# Side-chain replacements in a minibinder against a Methanolobus protein

The target was the putative 2'-deoxynucleoside 5'-phosphate N-hydrolase 1 from Methanolobus.

Target sequence: MKVFLSASIRGGRQMLSTYIEMCAYLQESGYQVPSWHVADPELEKTESLLTEQEIYIRDMEFLEKSDCMIAEVSTPSIGVGYEVCSALHRDMPVMCLYTPEANVSAMILGDERIICREYDSIGSMKKEIDDFLNSVNKP

Starting binder: SALEEALKRASPKEKVMKFFHYLGLAKQITANGGPADPDAIEYKGNVYLVLMRMAKDITSNGKKDAARRQRYLDIAEETRQGIEAALRQ

Modelled complex:
């Protein structure tokens, strides 16, 4: 099963360590993460090789290949919001994760199609990930 | 090589997707087994070949295209140097 991990890039990288934990956990659990680059400390360097159009095409191709989305939305990001909306229009299962301190947009919290889950530790984050993916894998 | 021939036929989109595919595999294997893992070295070699092909595909001599070509060549050389360093371990 392919999981699109969505997380802040141009909205800020202060939570990069969390994105790394999320991506590693998904991969260790046996999921493919087409969007692994969102958790790459060297992302800015590799994206400097691409035009804006190439970045957009890459991300939409990864989204098209994915079975579901997990988005970390604690840091506001136009790109994450765009990807969440795109996944919903593709009828993909979507979970949005955020910390207790986050000021998450009503466009996320108010959309009943989105599974919105708060986490306060890496452990509770991993539990929410497991619960969501188990629900996606059910026949 | 079979990859070099496939890259000649690949679209610009396919080359970008192959670049991230091989780079992702190389990084994942390196994190799990270290930089000297034979599969990590193989996938880094594939990254090198994709970057070299992307550089070759820029045929214009304009300043912007020359700069973009040079960025591909610079990252390809860094990749090659990383492979060399890993093989010395």
């Amino acid at each position: 099963m392919k999981v699109f991990l969505s997380a802040s890039i141009r909205g800020g990288r202060q939570m990069l360590s969390t994105y790394i934990e999320m991506c590693a956990y998904l991969q260790e659990s046996g999921y493919q993460v087409p969007s692994w680059h969102v958790a790459d400390p060297e992302l800015e360097k590799t994206e400097s090789l691409l035009t804006e159009q190439e970045i957009y095409i890459r991300d939409m191709e990864f989204l098209e290949k994915s079975d579901c989305m997990i988005a970390e939305v604690s840091t506001p990001s136009i790109g994450v919001g765009y990807e969440v909306c795109s996944a919903l229009h593709r009828d993909m299962p979507v979970m949005c994760l955020y910390t207790p301190e986050a000021n998450v947009s009503a466009m996320i919290l108010g959309d009943e199609r989105i599974i919105c889950r708060e986490y306060d530790s890496i452990g509770s984050m991993k539990k929410e990930i497991d619960d969501f993916l188990n629900s996606v894998n059910k026949p | 090589s079979a990859l070099e021939e496939a890259l000649k036929r690949a679209s610009p989109k396919e080359k970008v997707m192959k670049f991230f595919h091989y780079l992702g595999l190389a990084k994942q294997i390196t994190a799990n087994g270290g930089p000297a893992d034979p599969d990590a070295i193989e996938y880094k070699g594939n990254v090198y070949l994709v970057l070299m092909r992307m550089a070759k595909d820029i045929t214009s001599n304009g300043k912007k295209d020359a700069a973009r070509r040079q960025r591909y060549l610079d990252i390809a050389e860094e990749t090659r140097q990383g492979i060399e360093a890993a093989l010395r371990q």

All structures here were predicted, and every binding outcome was computed from those structures rather than measured.

## Step 1: F20E

Phe20, on binder helix 2, lay against target Trp36, His37, Leu50 and Arg58, with a backbone hydrogen bond to Trp36. Predicted affinity following F20E turned out lower, and the starting design remained the running best. The variant could not be placed reliably on the target. Glutamate probably left an aromatic-sized gap and brought a charge that was costly to bury, even near Arg58.

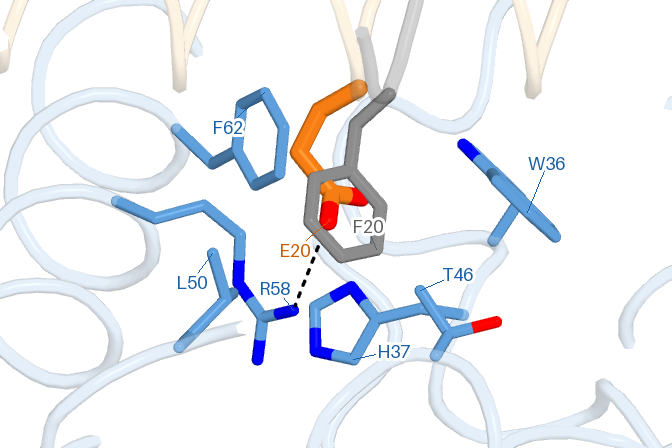
F20E, with the old side chain gray, the new one orange, and target Trp36, His37, Thr46, Leu50, Arg58 and Phe62 blue. Only one of the repeated predictions is pictured each time, with dashes for its possible hydrogen bonds; only those that persist from model to model count as bonds in the text.

## Step 2: L23V

Binder Leu23, also on helix 2, rested on target Trp36. Our model estimated that L23V diminished binding, so it was dropped. No dependable complex emerged. Valine is shorter than leucine and may have fallen short of the indole ring.

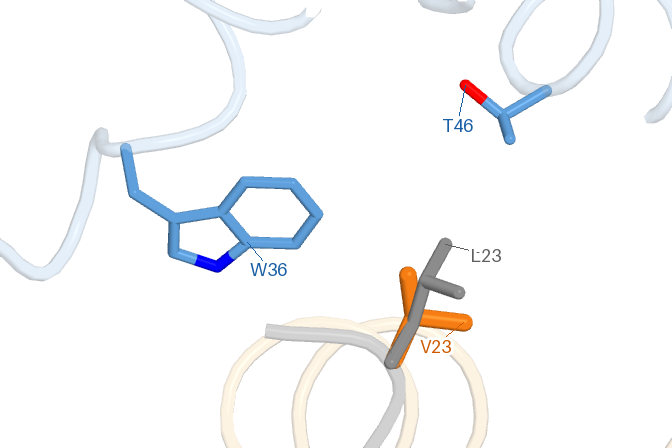
L23V beside target Trp36 and Thr46.

## Step 3: L51Y

Leu51, on binder helix 3, only grazed target Leu49. The prediction suggested that L51Y might render the binder less potent than the running best, and leucine stayed. The variant's placement was uncertain, so contacts offered no explanation. A bulky tyrosine might have disturbed packing between the binder's own helices.

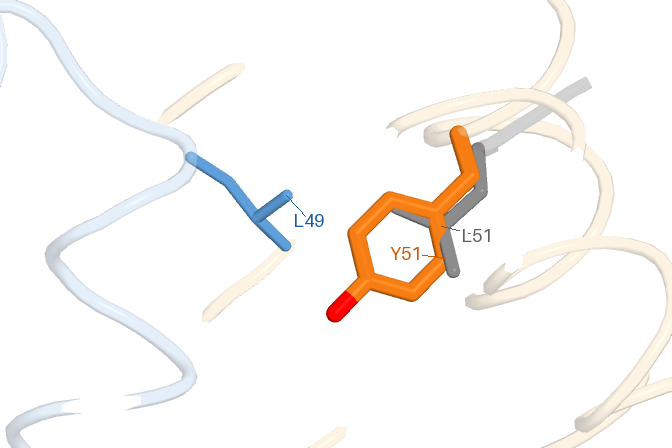
L51Y next to target Leu49.

## Step 4: F19V

Phe19, on binder helix 2, contacted target Thr46 and Leu49. Computed affinity following F19V turned out lower, and the replacement was discarded. No convincing bound arrangement was found. Valine kept the position hydrophobic but presumably lacked the ring's reach.

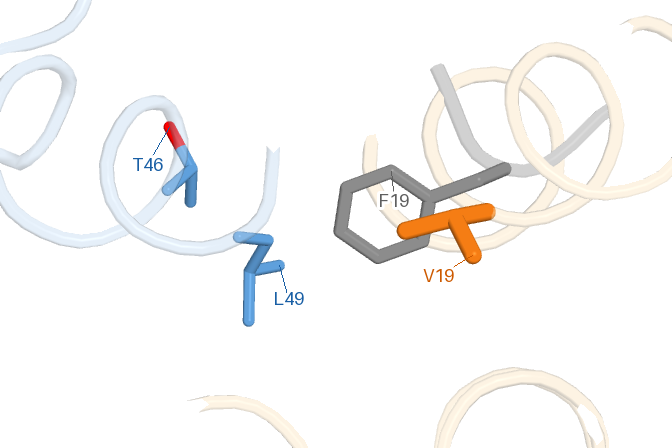
F19V with target Thr46 and Leu49.

## Step 5: F19T

F19T exchanged the same binder ring, lying against target Thr46 and Leu49, for threonine. Our model estimated that this diminished binding, so Phe19 was retained. The complex was again uncertain. Threonine likely shared valine's lack of surface while adding a hydroxyl in need of a partner.

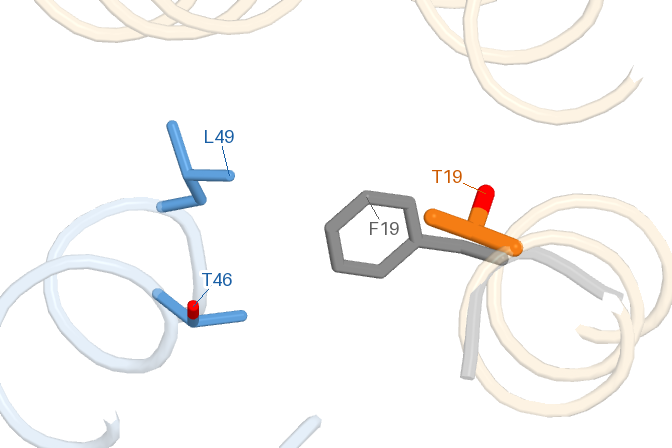
F19T near target Thr46 and Leu49.

## Step 6: L23T

L23T altered the binder leucine that leaned on target Trp36. It was predicted to render the binder less potent than the running best and was set aside. The model settled on no clear binding mode. Threonine and valine are both short and branched at the beta carbon, so lost reach or a less stable helix could explain both results.

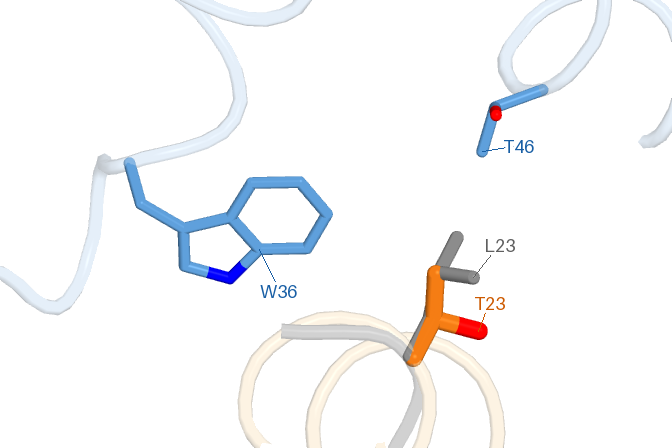
L23T alongside target Trp36 and Thr46.

## Step 7: R71Y

Arg71, on binder helix 4, formed a hydrogen bond with the backbone of target Ser48. Modelled affinity following R71Y came out lower, and arginine stayed. There was no trustworthy complex to inspect. A rigid tyrosine probably could not present a donor to that backbone as the long, flexible arginine had.

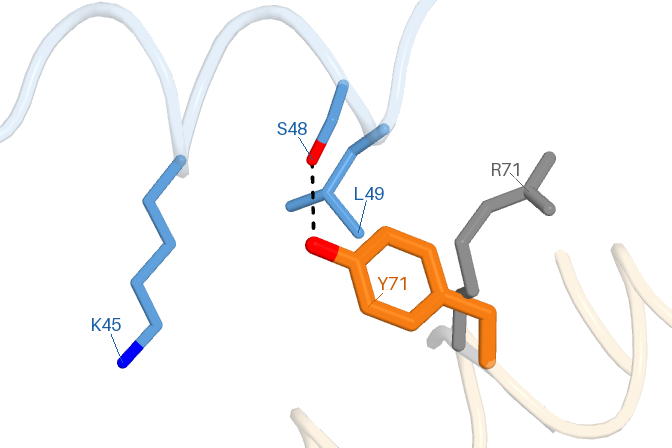
R71Y with target Lys45, Ser48 and Leu49.

## Step 8: E78D

Glu78, on binder helix 4, made a salt bridge with target Lys45. Our model estimated that E78D diminished binding, so it was not kept. The variant's position on the target was unresolved. Aspartate preserves the charge but is one methylene shorter and less suited to helices, and either difference may have mattered.

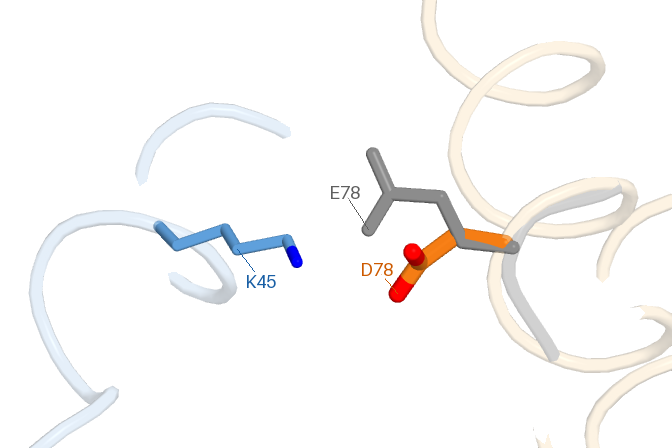
E78D laid onto the earlier design's pose, near target Lys45.

## Step 9: I75L

Ile75, on binder helix 4, touched target Lys45 and Leu49. I75L was predicted to leave the binder about as potent as the running best, which remained the starting design. Leu75 kept the contact with Leu49 and lost the one with Lys45, suggesting that the latter contributed little.

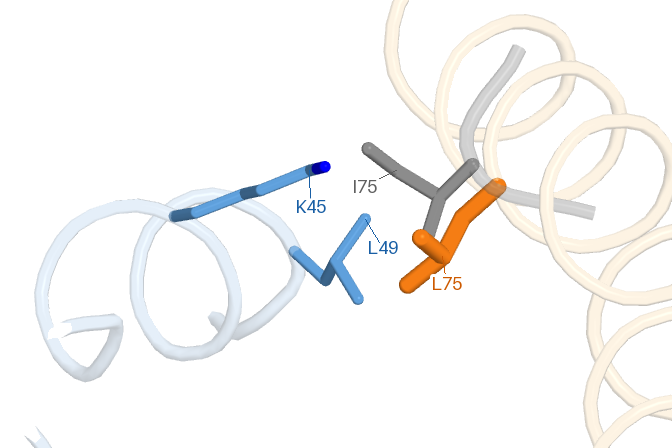
I75L beside target Lys45 and Leu49.

## Step 10: E78S

E78S removed the binder carboxylate that paired with target Lys45. Predicted affinity turned out lower, and Glu78 was retained. No reliable docking resulted. Taken with E78D, this suggested that the position needed an acid long enough to reach the lysine, although both replacements also favor helices less than glutamate does.

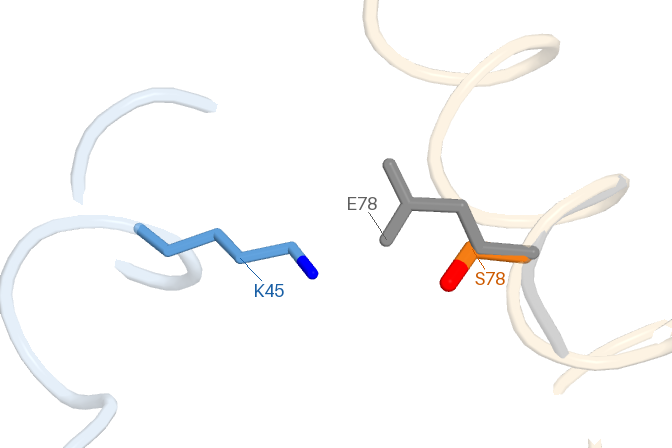
E78S superimposed on the earlier design's pose, with target Lys45.

## Step 11: F19I

F19I put isoleucine where the binder's ring met target Thr46 and Leu49. Our model estimated that it diminished binding, leaving the starting design in place. The bound geometry could not be established. Even a hydrophobic side chain larger than valine apparently could not supply phenylalanine's broad, flat face.

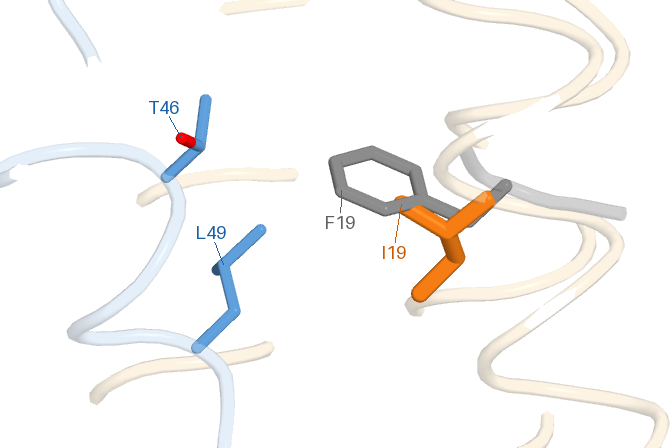
F19I next to target Thr46 and Leu49.

## Step 12: Y72I

Tyr72, on binder helix 4, lay against target Leu49 and hydrogen-bonded to its backbone. Y72I was predicted to render the binder far more potent than the running best, and it was carried forward.

Ile72 still touched Leu49 but gave up the hydrogen bond. Binder Arg68 gained packing against Leu49, while binder Val16 lost contact with target Leu50 and binder Phe19 with Leu49. A compact aliphatic side chain may have let helix 4 settle better around Leu49, though these contacts did not readily explain so large a gain.

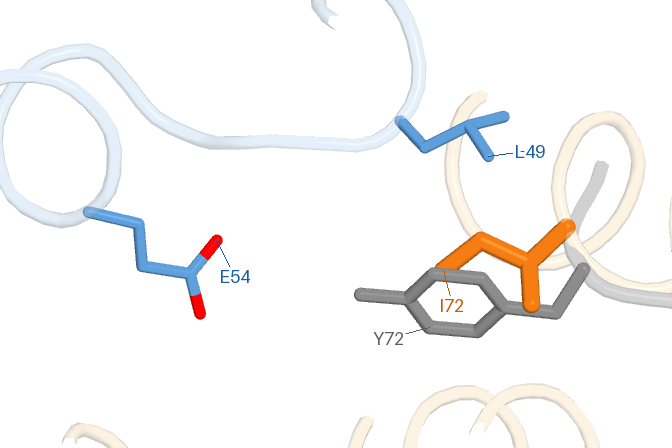
Y72I with target Leu49 and Glu54.

## Step 13: K27R

Lys27, on binder helix 2, ran along target Trp36 and formed salt bridges with target Asp40 and Glu42. Computed affinity following K27R turned out far lower than that of the Y72I design, so lysine stayed.

Arg27 kept the same partners. Elsewhere, binder Val16 regained target Leu50, and binder Phe20 lost a contact with target Phe62. The local contacts did not explain the drop, but the larger guanidinium group may have nudged helix 2 out of position.

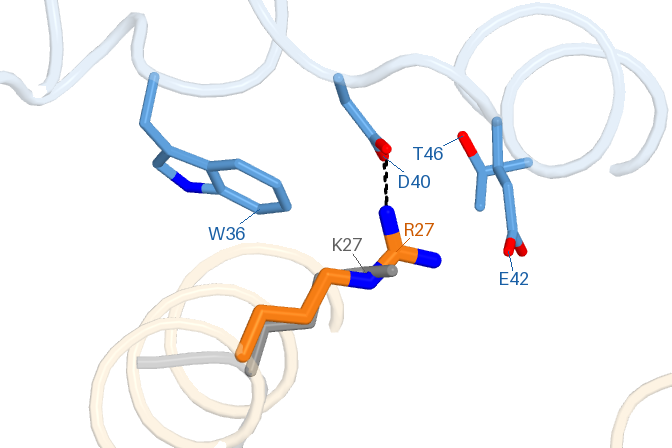
K27R among target Trp36, Asp40, Glu42 and Thr46.

## Step 14: G24Y

Gly24, on binder helix 2, scarcely reached target Trp36. Our model estimated that G24Y boosted binding, and G24Y/Y72I became the running best. Tyr24 packed against Trp36, while binder Met17 lost contact with target Arg58. The ring probably covered unused indole surface, and replacing glycine may also have steadied the helix.

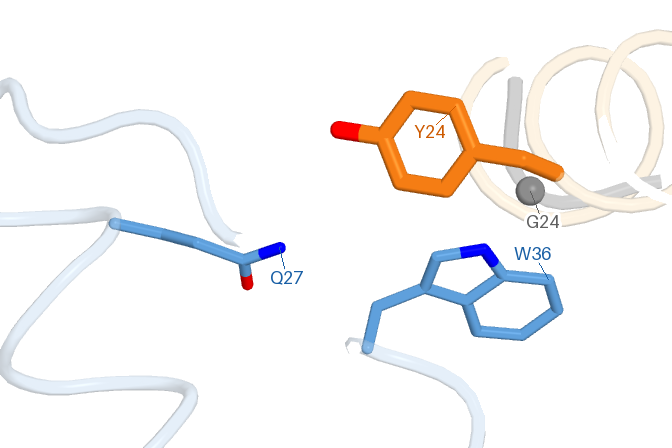
G24Y near target Gln27 and Trp36.

## Step 15: F19L

In the running best, binder Phe19 rested on target Thr46 alone. F19L was predicted to render the binder far less potent and was rejected. Leu19 touched target Leu50 instead, and binder Met17 recovered target Arg58. Leucine suits helices well, so the missing ring seemed a better common explanation for the losses at this position than beta branching.

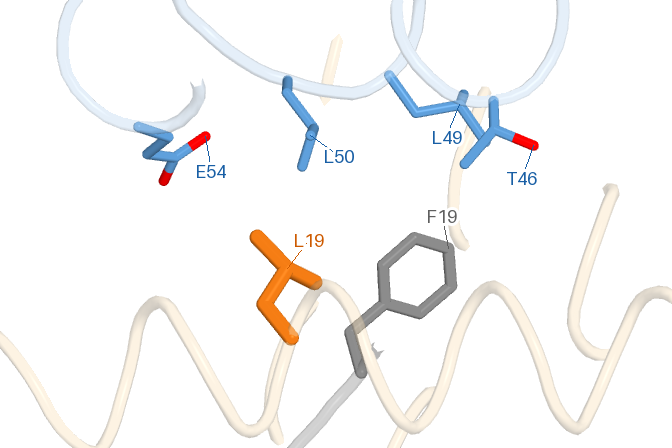
F19L with target Thr46, Leu49, Leu50 and Glu54.

## Step 16: I75A

Binder Ile75 still contacted target Lys45 and Leu49. Predicted affinity following I75A turned out higher, and the replacement was kept. Ala75 touched only Leu49, as Leu75 had, so contacts alone did not explain the gain. Helix-friendly alanine may have relieved crowding that leucine could not, although the two were tried in different backgrounds.

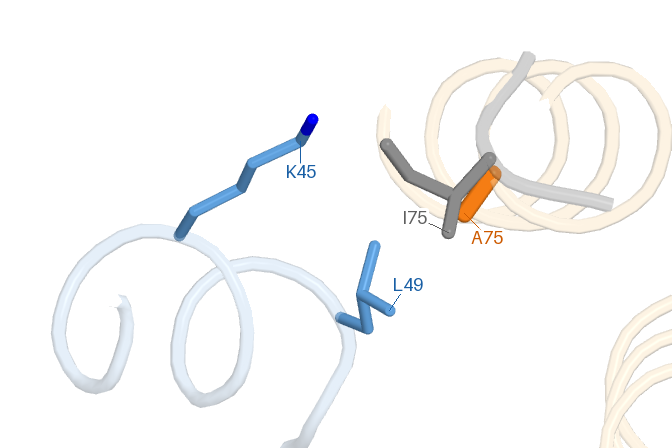
I75A alongside target Lys45 and Leu49.

## The resulting design

The overall best was G24Y/Y72I/I75A, predicted to bind far better than the start, through a confidently modelled interface.

Final sequence: SALEEALKRASPKEKVMKFFHYLYLAKQITANGGPADPDAIEYKGNVYLVLMRMAKDITSNGKKDAARRQRILDAAEETRQGIEAALRQ

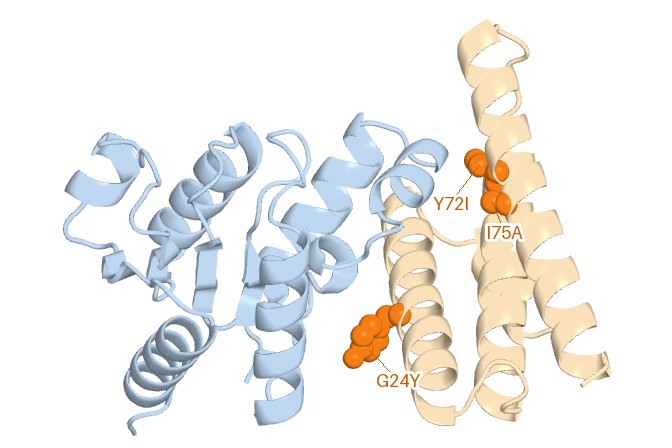
The whole final complex, with the target pale blue, the binder pale orange and the side chains of G24Y/Y72I/I75A as orange spheres.

## What the target wanted from a binder

On binder helix 2, the predictions favored large hydrophobic side chains: Phe19 against target Thr46, Phe20 against Thr46, Leu50 and Arg58, and Leu23 and Tyr24 against Trp36. Binder position 27 did much better as lysine than as arginine beside target Asp40 and Glu42.

On helix 4, they favored more compact, nonpolar side chains, Ile72 and Ala75, against target Leu49. Long charged residues flanked these, with binder Arg71 reaching the backbone of target Ser48 and binder Glu78 reaching target Lys45. Binder Lys13, Val16, Met17 and Arg68 also lined the interface but were never varied.

The predictions argued against removing the rings at binder positions 19 and 20, shortening Leu23 or Glu78, or placing tyrosine at 51 or 71. They also cautioned against assuming that a replacement was harmless because it preserved charge.